A phenylalanine near the C-terminal end of the target, coatomer subunit zeta, sat at the heart of the site, surrounded by side chains of the starting three-helix minibinder. Its helix offered a long, mostly nonpolar face, and a neighbouring loop mixed acidic and aliphatic residues. All structures and binding outcomes described here were computed rather than measured.

Target sequence: MDFDTDPTSLYSVKGIVILDQDGNRIIAKYFDKSVFGSVKEQKAFEKNLFSKTSRNSTSDIVLLDGVTCLYRSNVDLHFYVLGSSRENELILEALLTCLYDAISTVLRKQVEKKTLIDAMDTAMLIIDEICDEGIILETDSQAVVQRCNLKGDDISFSDQTFSQVGQTFIGAAREQLKWSLLK

Starting binder sequence: SLTEELIKQAKEFVEYANQILKETDDEDVREKVEKIVREVAVFLLRNAPTPELRRRLRRIFKSR

Backbone model:
Amino acid sequence: MDFDTDPTSLYSVKGIVILDQDGNRIIAKYFDKSVFGSVKEQKAFEKNLFSKTSRNSTSDIVLLDGVTCLYRSNVDLHFYVLGSSRENELILEALLTCLYDAISTVLRKQVEKKTLIDAMDTAMLIIDEICDEGIILETDSQAVVQRCNLKGDDISFSDQTFSQVGQTFIGAAREQLKWSLLK
Amino acid sequence: SLTEELIKQAKEFVEYANQILKETDDEDVREKVEKIVREVAVFLLRNAPTPELRRRLRRIFKSR
């Protein structure tokens, strides 16, 4: 799922924003403090974002102040994924689709402001499962929903088990790096 | 500890990957390396059992 050739491309996402029908913030997570360092700057960007997208089709892509913005709307909600102008737009679209579909599943397809606010805790869990500080963790919406719905039936790793499994995984990956140098 | 060894190995892995990326002009090699690094980062961050460990791992991949 990765088209970038630079390790720093892990920071594909500058933000995830959900606005209501009037452009007011419902959820906002910004991951790039150099661009979105203050609430004032965030709110100004959101106002501009809403004004440029609210009268258009239900989904599109726009470039705003050097930020690539993909969005999808339904009824009284506007979902935005923000990336740099250098990002692969296909990856950002996969993120937006995953976010929208995961939310839609949890809200039983009633993707509306009232329903979202009633399920705010779950919506925030979904966002955290998809993206960690600008790093995309998952683009399969069913996998996201499944992990968010686990309520003690599945066991996460202990610190010790995670460290052992992680070391094994890194070891295999290091061998793959070694072999990547062969033609 | 096992956790500190994991952190050490993650750092060494990133350094090795960055060295390959610095030295190669082959775009196919670069693409493979980027994919492998992303797979490791995603696996570790997705499965980190505590917020503190997740932050330590994220810092390794973010600062490199």
């Amino acid at each position: 799922m990765d088209f970038d050739t630079d390790p720093t491309s892990l920071y594909s996402v500058k933000g995830i924003v959900i606005l209501d029908q009037d452009g007011n913030r419902i959820i906002a997570k910004y991951f790039d403090k150099s661009v979105f360092g203050s609430v004032k700057e965030q709110k100004a960007f959101e106002k501009n974002l809403f004004s440029k997208t609210s009268r258009n089709s239900t989904s599109d892509i726009v470039l705003l102040d050097g930020v690539t913005c993909l969005y999808r709307s339904n009824v009284d909600l506007h979902f935005y994924v923000l990336g740099s102008s250098r990002e692969n737009e296909l990856i950002l679209e996969a993120l937006l689709t995953c976010l929208y579909d995961a939310i839609s599943t949890v809200l039983r397809k009633q993707v509306e402001k009232k329903t979202l606010i009633d399920a705010m805790d779950t919506a925030m869990l979904i966002i955290d499962e998809i993206c960690d500080e600008g790093i995309i963790l998952e683009t399969d919406s069913q996998a996201v929903v499944q992990r968010c719905n686990l309520k003690g039936d599945d066991i996460s790793f202990s610190d010790q088990t995670f460290s052992q499994v992680g070391q094994t995984f890194i070891g295999a990956a290091r061998e793959q790096l070694k072999w990547s140098l062969l033609k | 500890s096992l956790t500190e060894e994991l952190i050490k190995q993650a750092k060494e892995f990133v350094e090795y990957a960055n060295q390959i990326l610095k030295e190669t002009d082959d775009e196919d090699v670069r693409e493979k390396v980027e994919k492998i690094v992303r797979e490791v980062a995603v696996f570790l961050l997705r499965n980190a059992p505590t917020p503190e460990l997740r932050r330590r791992l994220r810092r390794i991949f973010k600062s490199r």

Every edit was made in the binder. Each mutant was compared with the parent sequence, meaning the best design up to that point, and edits were carried forward only where stated.

In the p.Pro49Ser mutant, predicted recognition of the target was intact. The proline, in the loop between the binder's second and third helices, had rested against target Asp159 and Phe162. Serine hydrogen-bonded to Asp159 and left Phe162, which binder Ala48 now met, so the gains and losses may have cancelled.

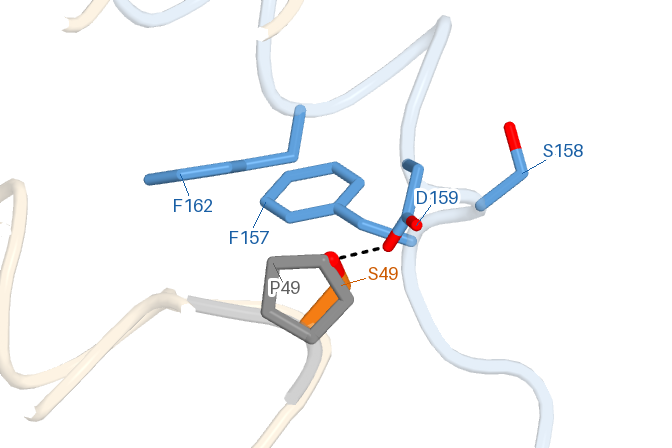
The p.Pro49Ser edit, with the old side chain in gray, the new one in orange, and target Phe157, Ser158, Asp159 and Phe162 in blue. Only one of the repeated predictions is pictured each time, with dashes for its possible hydrogen bonds; a bond that most other predictions lack is treated as absent in the text.

The p.Phe61Met mutant was predicted to associate as readily as the parent sequence. On the third helix, the phenylalanine had made a backbone hydrogen bond to target Tyr11, whereas methionine only grazed target Leu10. Some packing elsewhere lapsed, perhaps offset by a hydrogen bond from binder Lys62 to target Tyr11 and a salt bridge from binder Arg54 to target Asp132.

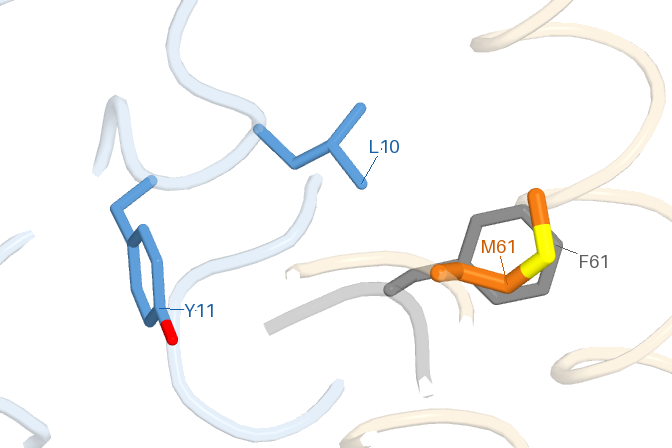
The p.Phe61Met edit beside target Leu10 and Tyr11.

The bottom line on p.Arg46Asp was far poorer predicted binding. From the second helix, the arginine had hydrogen-bonded to the backbone of target Leu137, paired with target Glu138 and lain against target Arg147 despite their like charges. Aspartate, short and negative, held no lasting contact. The binder shifted, and its Arg38 and Ala41 came off target Leu10.

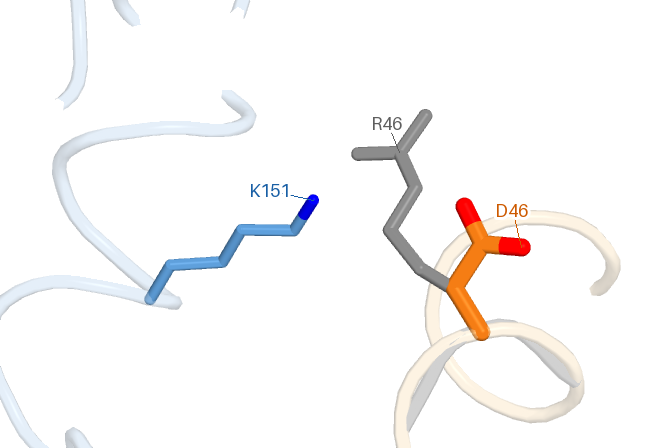
The p.Arg46Asp edit near target Lys151, with the old binder superimposed on the new pose.

The p.Arg30His edit spared computed affinity for the target. Neither side chain engaged the target consistently from this second-helix position, which probably explained the tolerance.

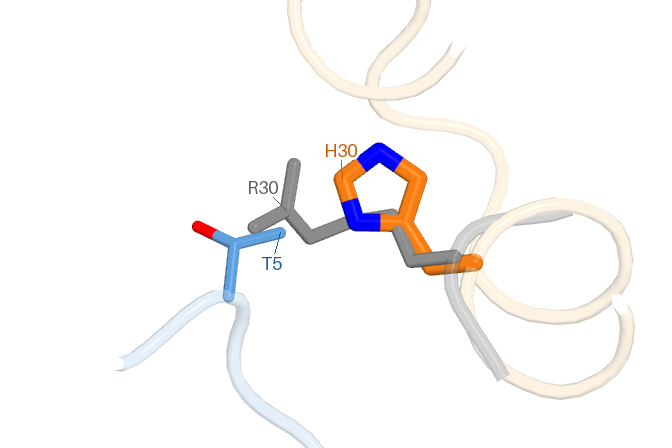
The p.Arg30His edit with target Thr5.

The p.Ala48Leu edit weakened predicted binding. This loop alanine had only brushed target Phe162. Leucine pressed against the ring, but binder Leu57 lost its own contact there. The larger side chain may have displaced a neighbour in an already crowded pocket.

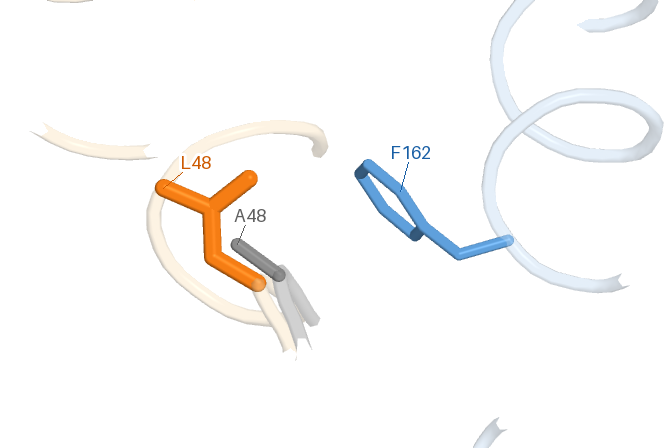
The p.Ala48Leu edit beside target Phe162.

As for p.Asn18Asp/p.Glu27Asp/p.Ile36Thr, the binder was expected to bind about as well as before. Binder positions 18 and 27 had little or no contact with the target. On the second helix, Ile36 had lain against target Ala173, Gln176 and Leu177, and the smaller threonine let go only of Gln176. Its methyl group plausibly preserved the nonpolar part of that fit.

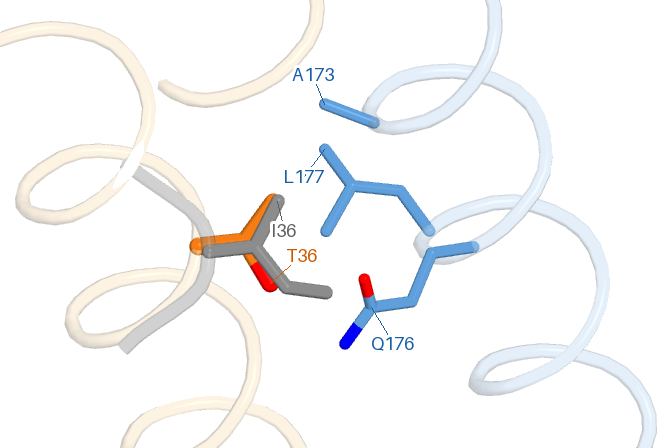
The p.Ile36Thr edit with target Ala173, Gln176 and Leu177.

In the p.Arg46Asn mutant, modelled recognition of the target was far poorer. The arginine's bonds to target Leu137 and Glu138 vanished again, and asparagine formed nothing stable in their place. Since a neutral residue also fared badly, charge repulsion alone was unlikely to explain the aspartate result. The site appeared to need arginine's reach and its positive, hydrogen-bonding tip.

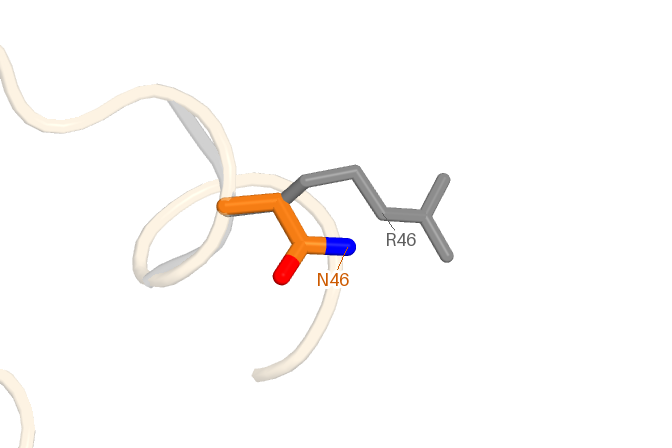
The p.Arg46Asn edit, with the old binder superimposed on the new pose and no target residue near enough to draw.

The p.Val40Tyr mutant was predicted to associate less readily than the parent sequence. Valine, on the second helix, had met target Phe169. Tyrosine kept that contact and also reached target Ala172, Ala173 and Gln176, while binder Gln9 lost target Ile170. The ring may have been too bulky for the space between the helices, despite touching more of the target.

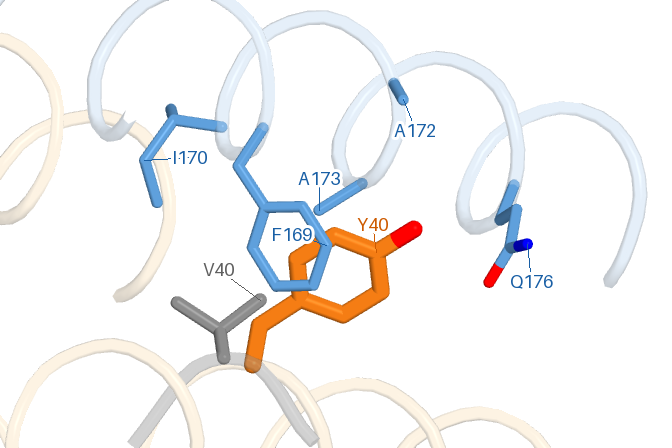
The p.Val40Tyr edit among target Phe169, Ile170, Ala172, Ala173 and Gln176.

For p.Leu2Pro, the bottom line was improved predicted binding, and this mutant became the parent sequence. At the start of the first helix, leucine had touched target Gln160 and Gln164 and made a backbone hydrogen bond to target Gln167. Proline kept only Gln160, so the contacts did not explain the gain. Proline often suits a helix's first turn and may have steadied this one.

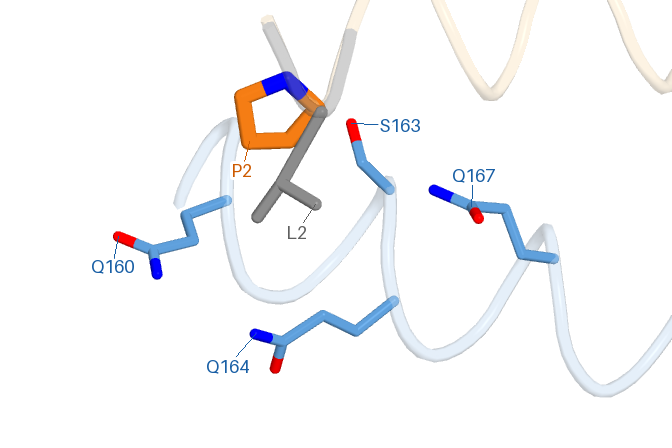
The p.Leu2Pro edit with target Gln160, Ser163, Gln164 and Gln167.

The p.Ala41Leu edit boosted computed affinity and was carried forward. In the parent sequence, this second-helix alanine only skimmed target Leu10, whereas leucine settled against it. Binder Arg58 also gained target Ile135, and binder Pro2 and Thr3 gained target Asp159, while some other contacts lapsed. The longer nonpolar side chain plausibly filled a gap.

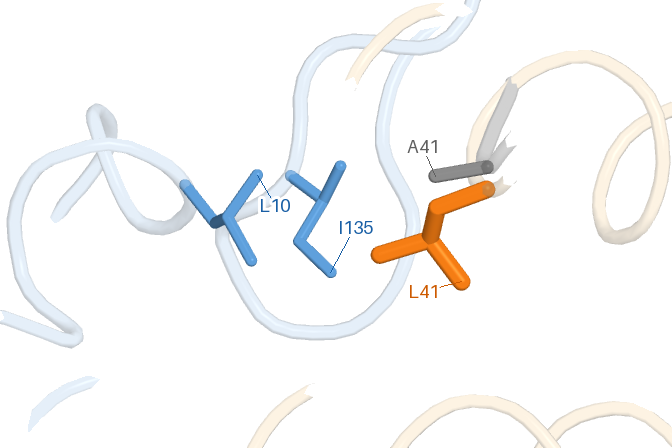
The p.Ala41Leu edit with target Leu10 and Ile135.

The p.Leu57Phe edit had no appreciable effect on predicted binding. Leucine, on the third helix, had by now only a glancing contact with target Phe162. Phenylalanine made fuller contact, but bringing the aromatic rings together gave no evident advantage.

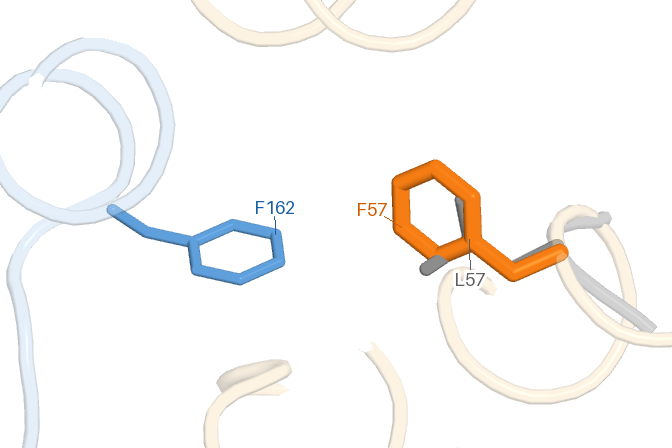
The p.Leu57Phe edit beside target Phe162.

As for p.Thr3Ile/p.Leu57Ile/p.Lys62Arg, the binder ended up binding better in the prediction and became the parent sequence. On the first helix, Thr3 had touched only target Asp159, and isoleucine added target Phe162. On the third, Ile57 and Arg62 firmed up marginal contacts with target Phe162 and Tyr11, respectively. Fuller nonpolar enclosure of Phe162 was a plausible cause, but no single edit could be credited.

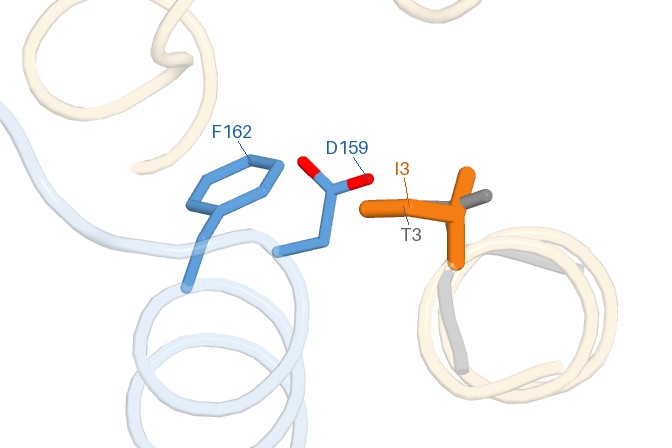
The p.Thr3Ile edit with target Asp159 and Phe162.

In the p.Val37Ala mutant, computed recognition of the target was intact. This second-helix valine had made no persistent contact. Alanine met target Phe3 as binder Arg38 lost it, apparently an even exchange.

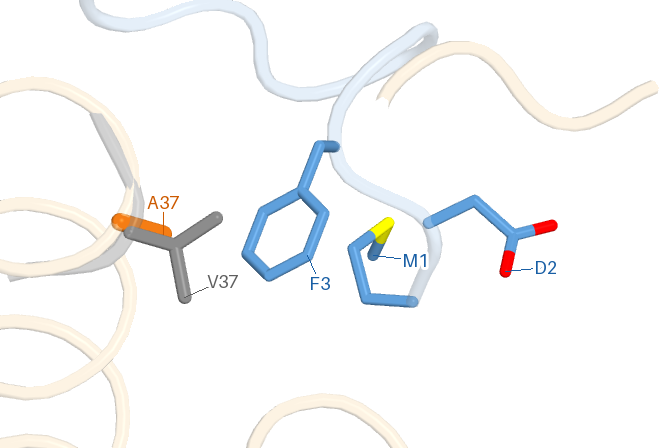
The p.Val37Ala edit with target Met1, Asp2 and Phe3.

The p.Arg58Lys mutant was predicted to associate less readily than the parent sequence. From the third helix, arginine had lain across target Asp132, Glu133 and Ile135, with a salt bridge to Asp132. Lysine formed salt bridges to both acids but no longer packed against Glu133. Positive charge alone therefore seemed insufficient, and arginine's broad, flat guanidinium group may have fitted this loop better.

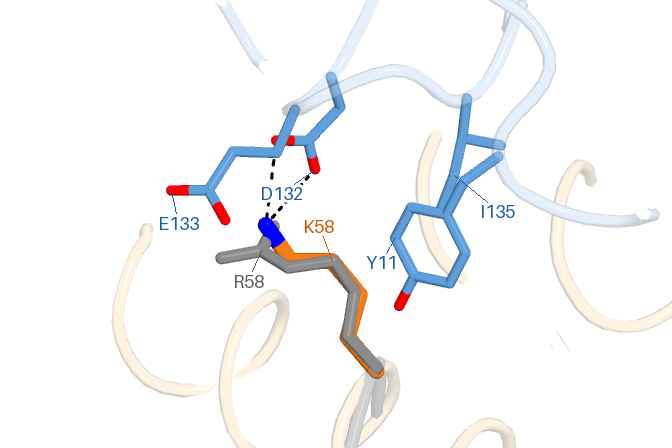
The p.Arg58Lys edit with target Tyr11, Asp132, Glu133 and Ile135.

The upshot of p.Ile3Thr/p.Glu15Ala/p.Leu41Ala was poorer predicted binding. Threonine at binder position 3 gave up target Phe162, and position 15 stayed clear of the target. Binder Leu41 had by then only grazed target Leu10 and Ile135, and alanine grazed Leu10 alone. The salt bridge from binder Arg54 to target Glu129 also disappeared. The reversions at positions 3 and 41 were the likelier causes, though none of the edits was isolated here.

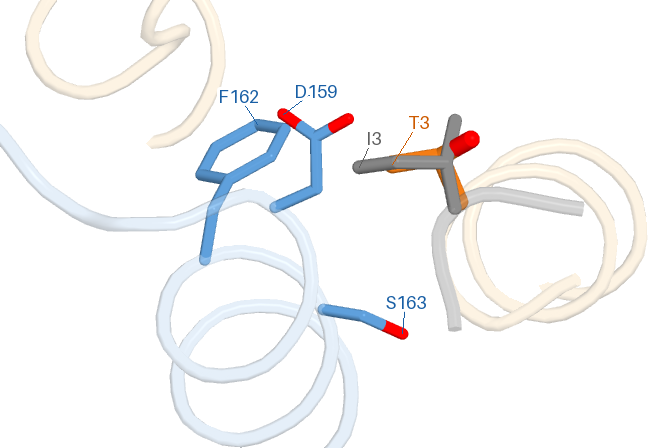
The p.Ile3Thr edit with target Asp159, Phe162 and Ser163.

The p.Glu34Asn edit left modelled affinity about the same. This second-helix glutamate had lightly touched target Thr5 and Asp6, and asparagine was just as loosely placed by target Asp4 and Thr5. The position was probably too peripheral for its charge to matter.

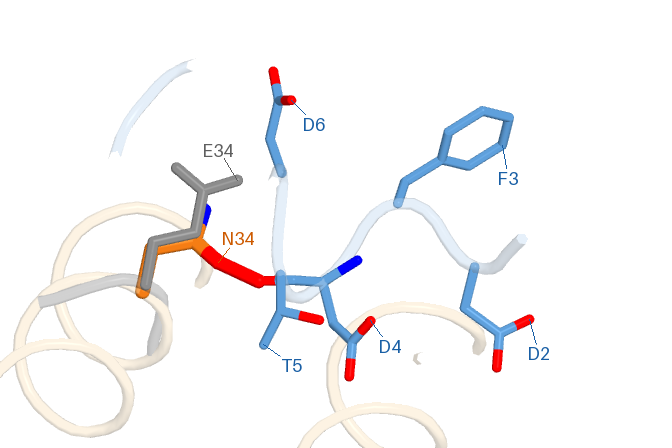
The p.Glu34Asn edit with target Asp2, Phe3, Asp4, Thr5 and Asp6.

The p.Val42Ile edit made no real difference to predicted binding. Both branched side chains leaned on target Leu137 from the second helix, and the extra carbon found no new partner.

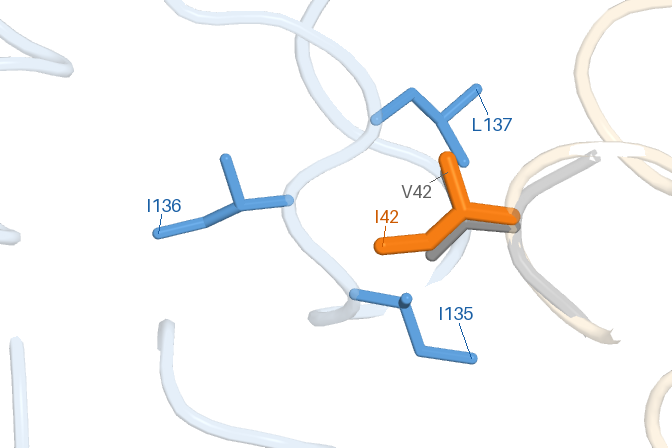
The p.Val42Ile edit with target Ile135, Ile136 and Leu137.

The best design overall carried p.Leu2Pro/p.Thr3Ile/p.Ala41Leu/p.Leu57Ile/p.Lys62Arg. It was predicted to bind far better than the starting design, with a confidently modelled interface.

Final binder sequence: SPIEELIKQAKEFVEYANQILKETDDEDVREKVEKIVREVLVFLLRNAPTPELRRRIRRIFRSR

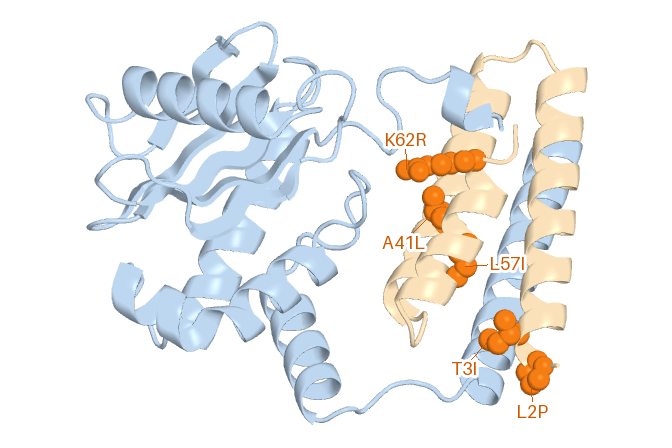
The whole final complex, with the target in pale blue, the binder in pale orange, and side chains that differ from the start as orange spheres.

Taken together, the predictions favored a nonpolar pocket around target Phe162, lined by binder Ile3, Leu6, Leu44, Ala48, Leu53 and Ile57. Binder Phe13, Tyr16, Ile20 and Phe43 covered more of the same target helix, although they were never varied. Proline was preferred to leucine at binder position 2, and leucine to alanine at position 41, near target Leu10. Binder Arg62 met target Tyr11, but like Ile3 and Ile57 it was supported only as part of a group.

At the target's acidic loop, the predictions favored arginine at binder position 46, reaching target Leu137 and Glu138, and at position 58, lying across target Asp132, Glu133 and Ile135. Binder positions 30, 34, 37, 42, 49 and 61 tolerated the substitutions tried. The predictions argued most strongly against short polar residues at position 46, and also against lysine at 58 and added bulk at 40 or 48, even where it brought new contacts.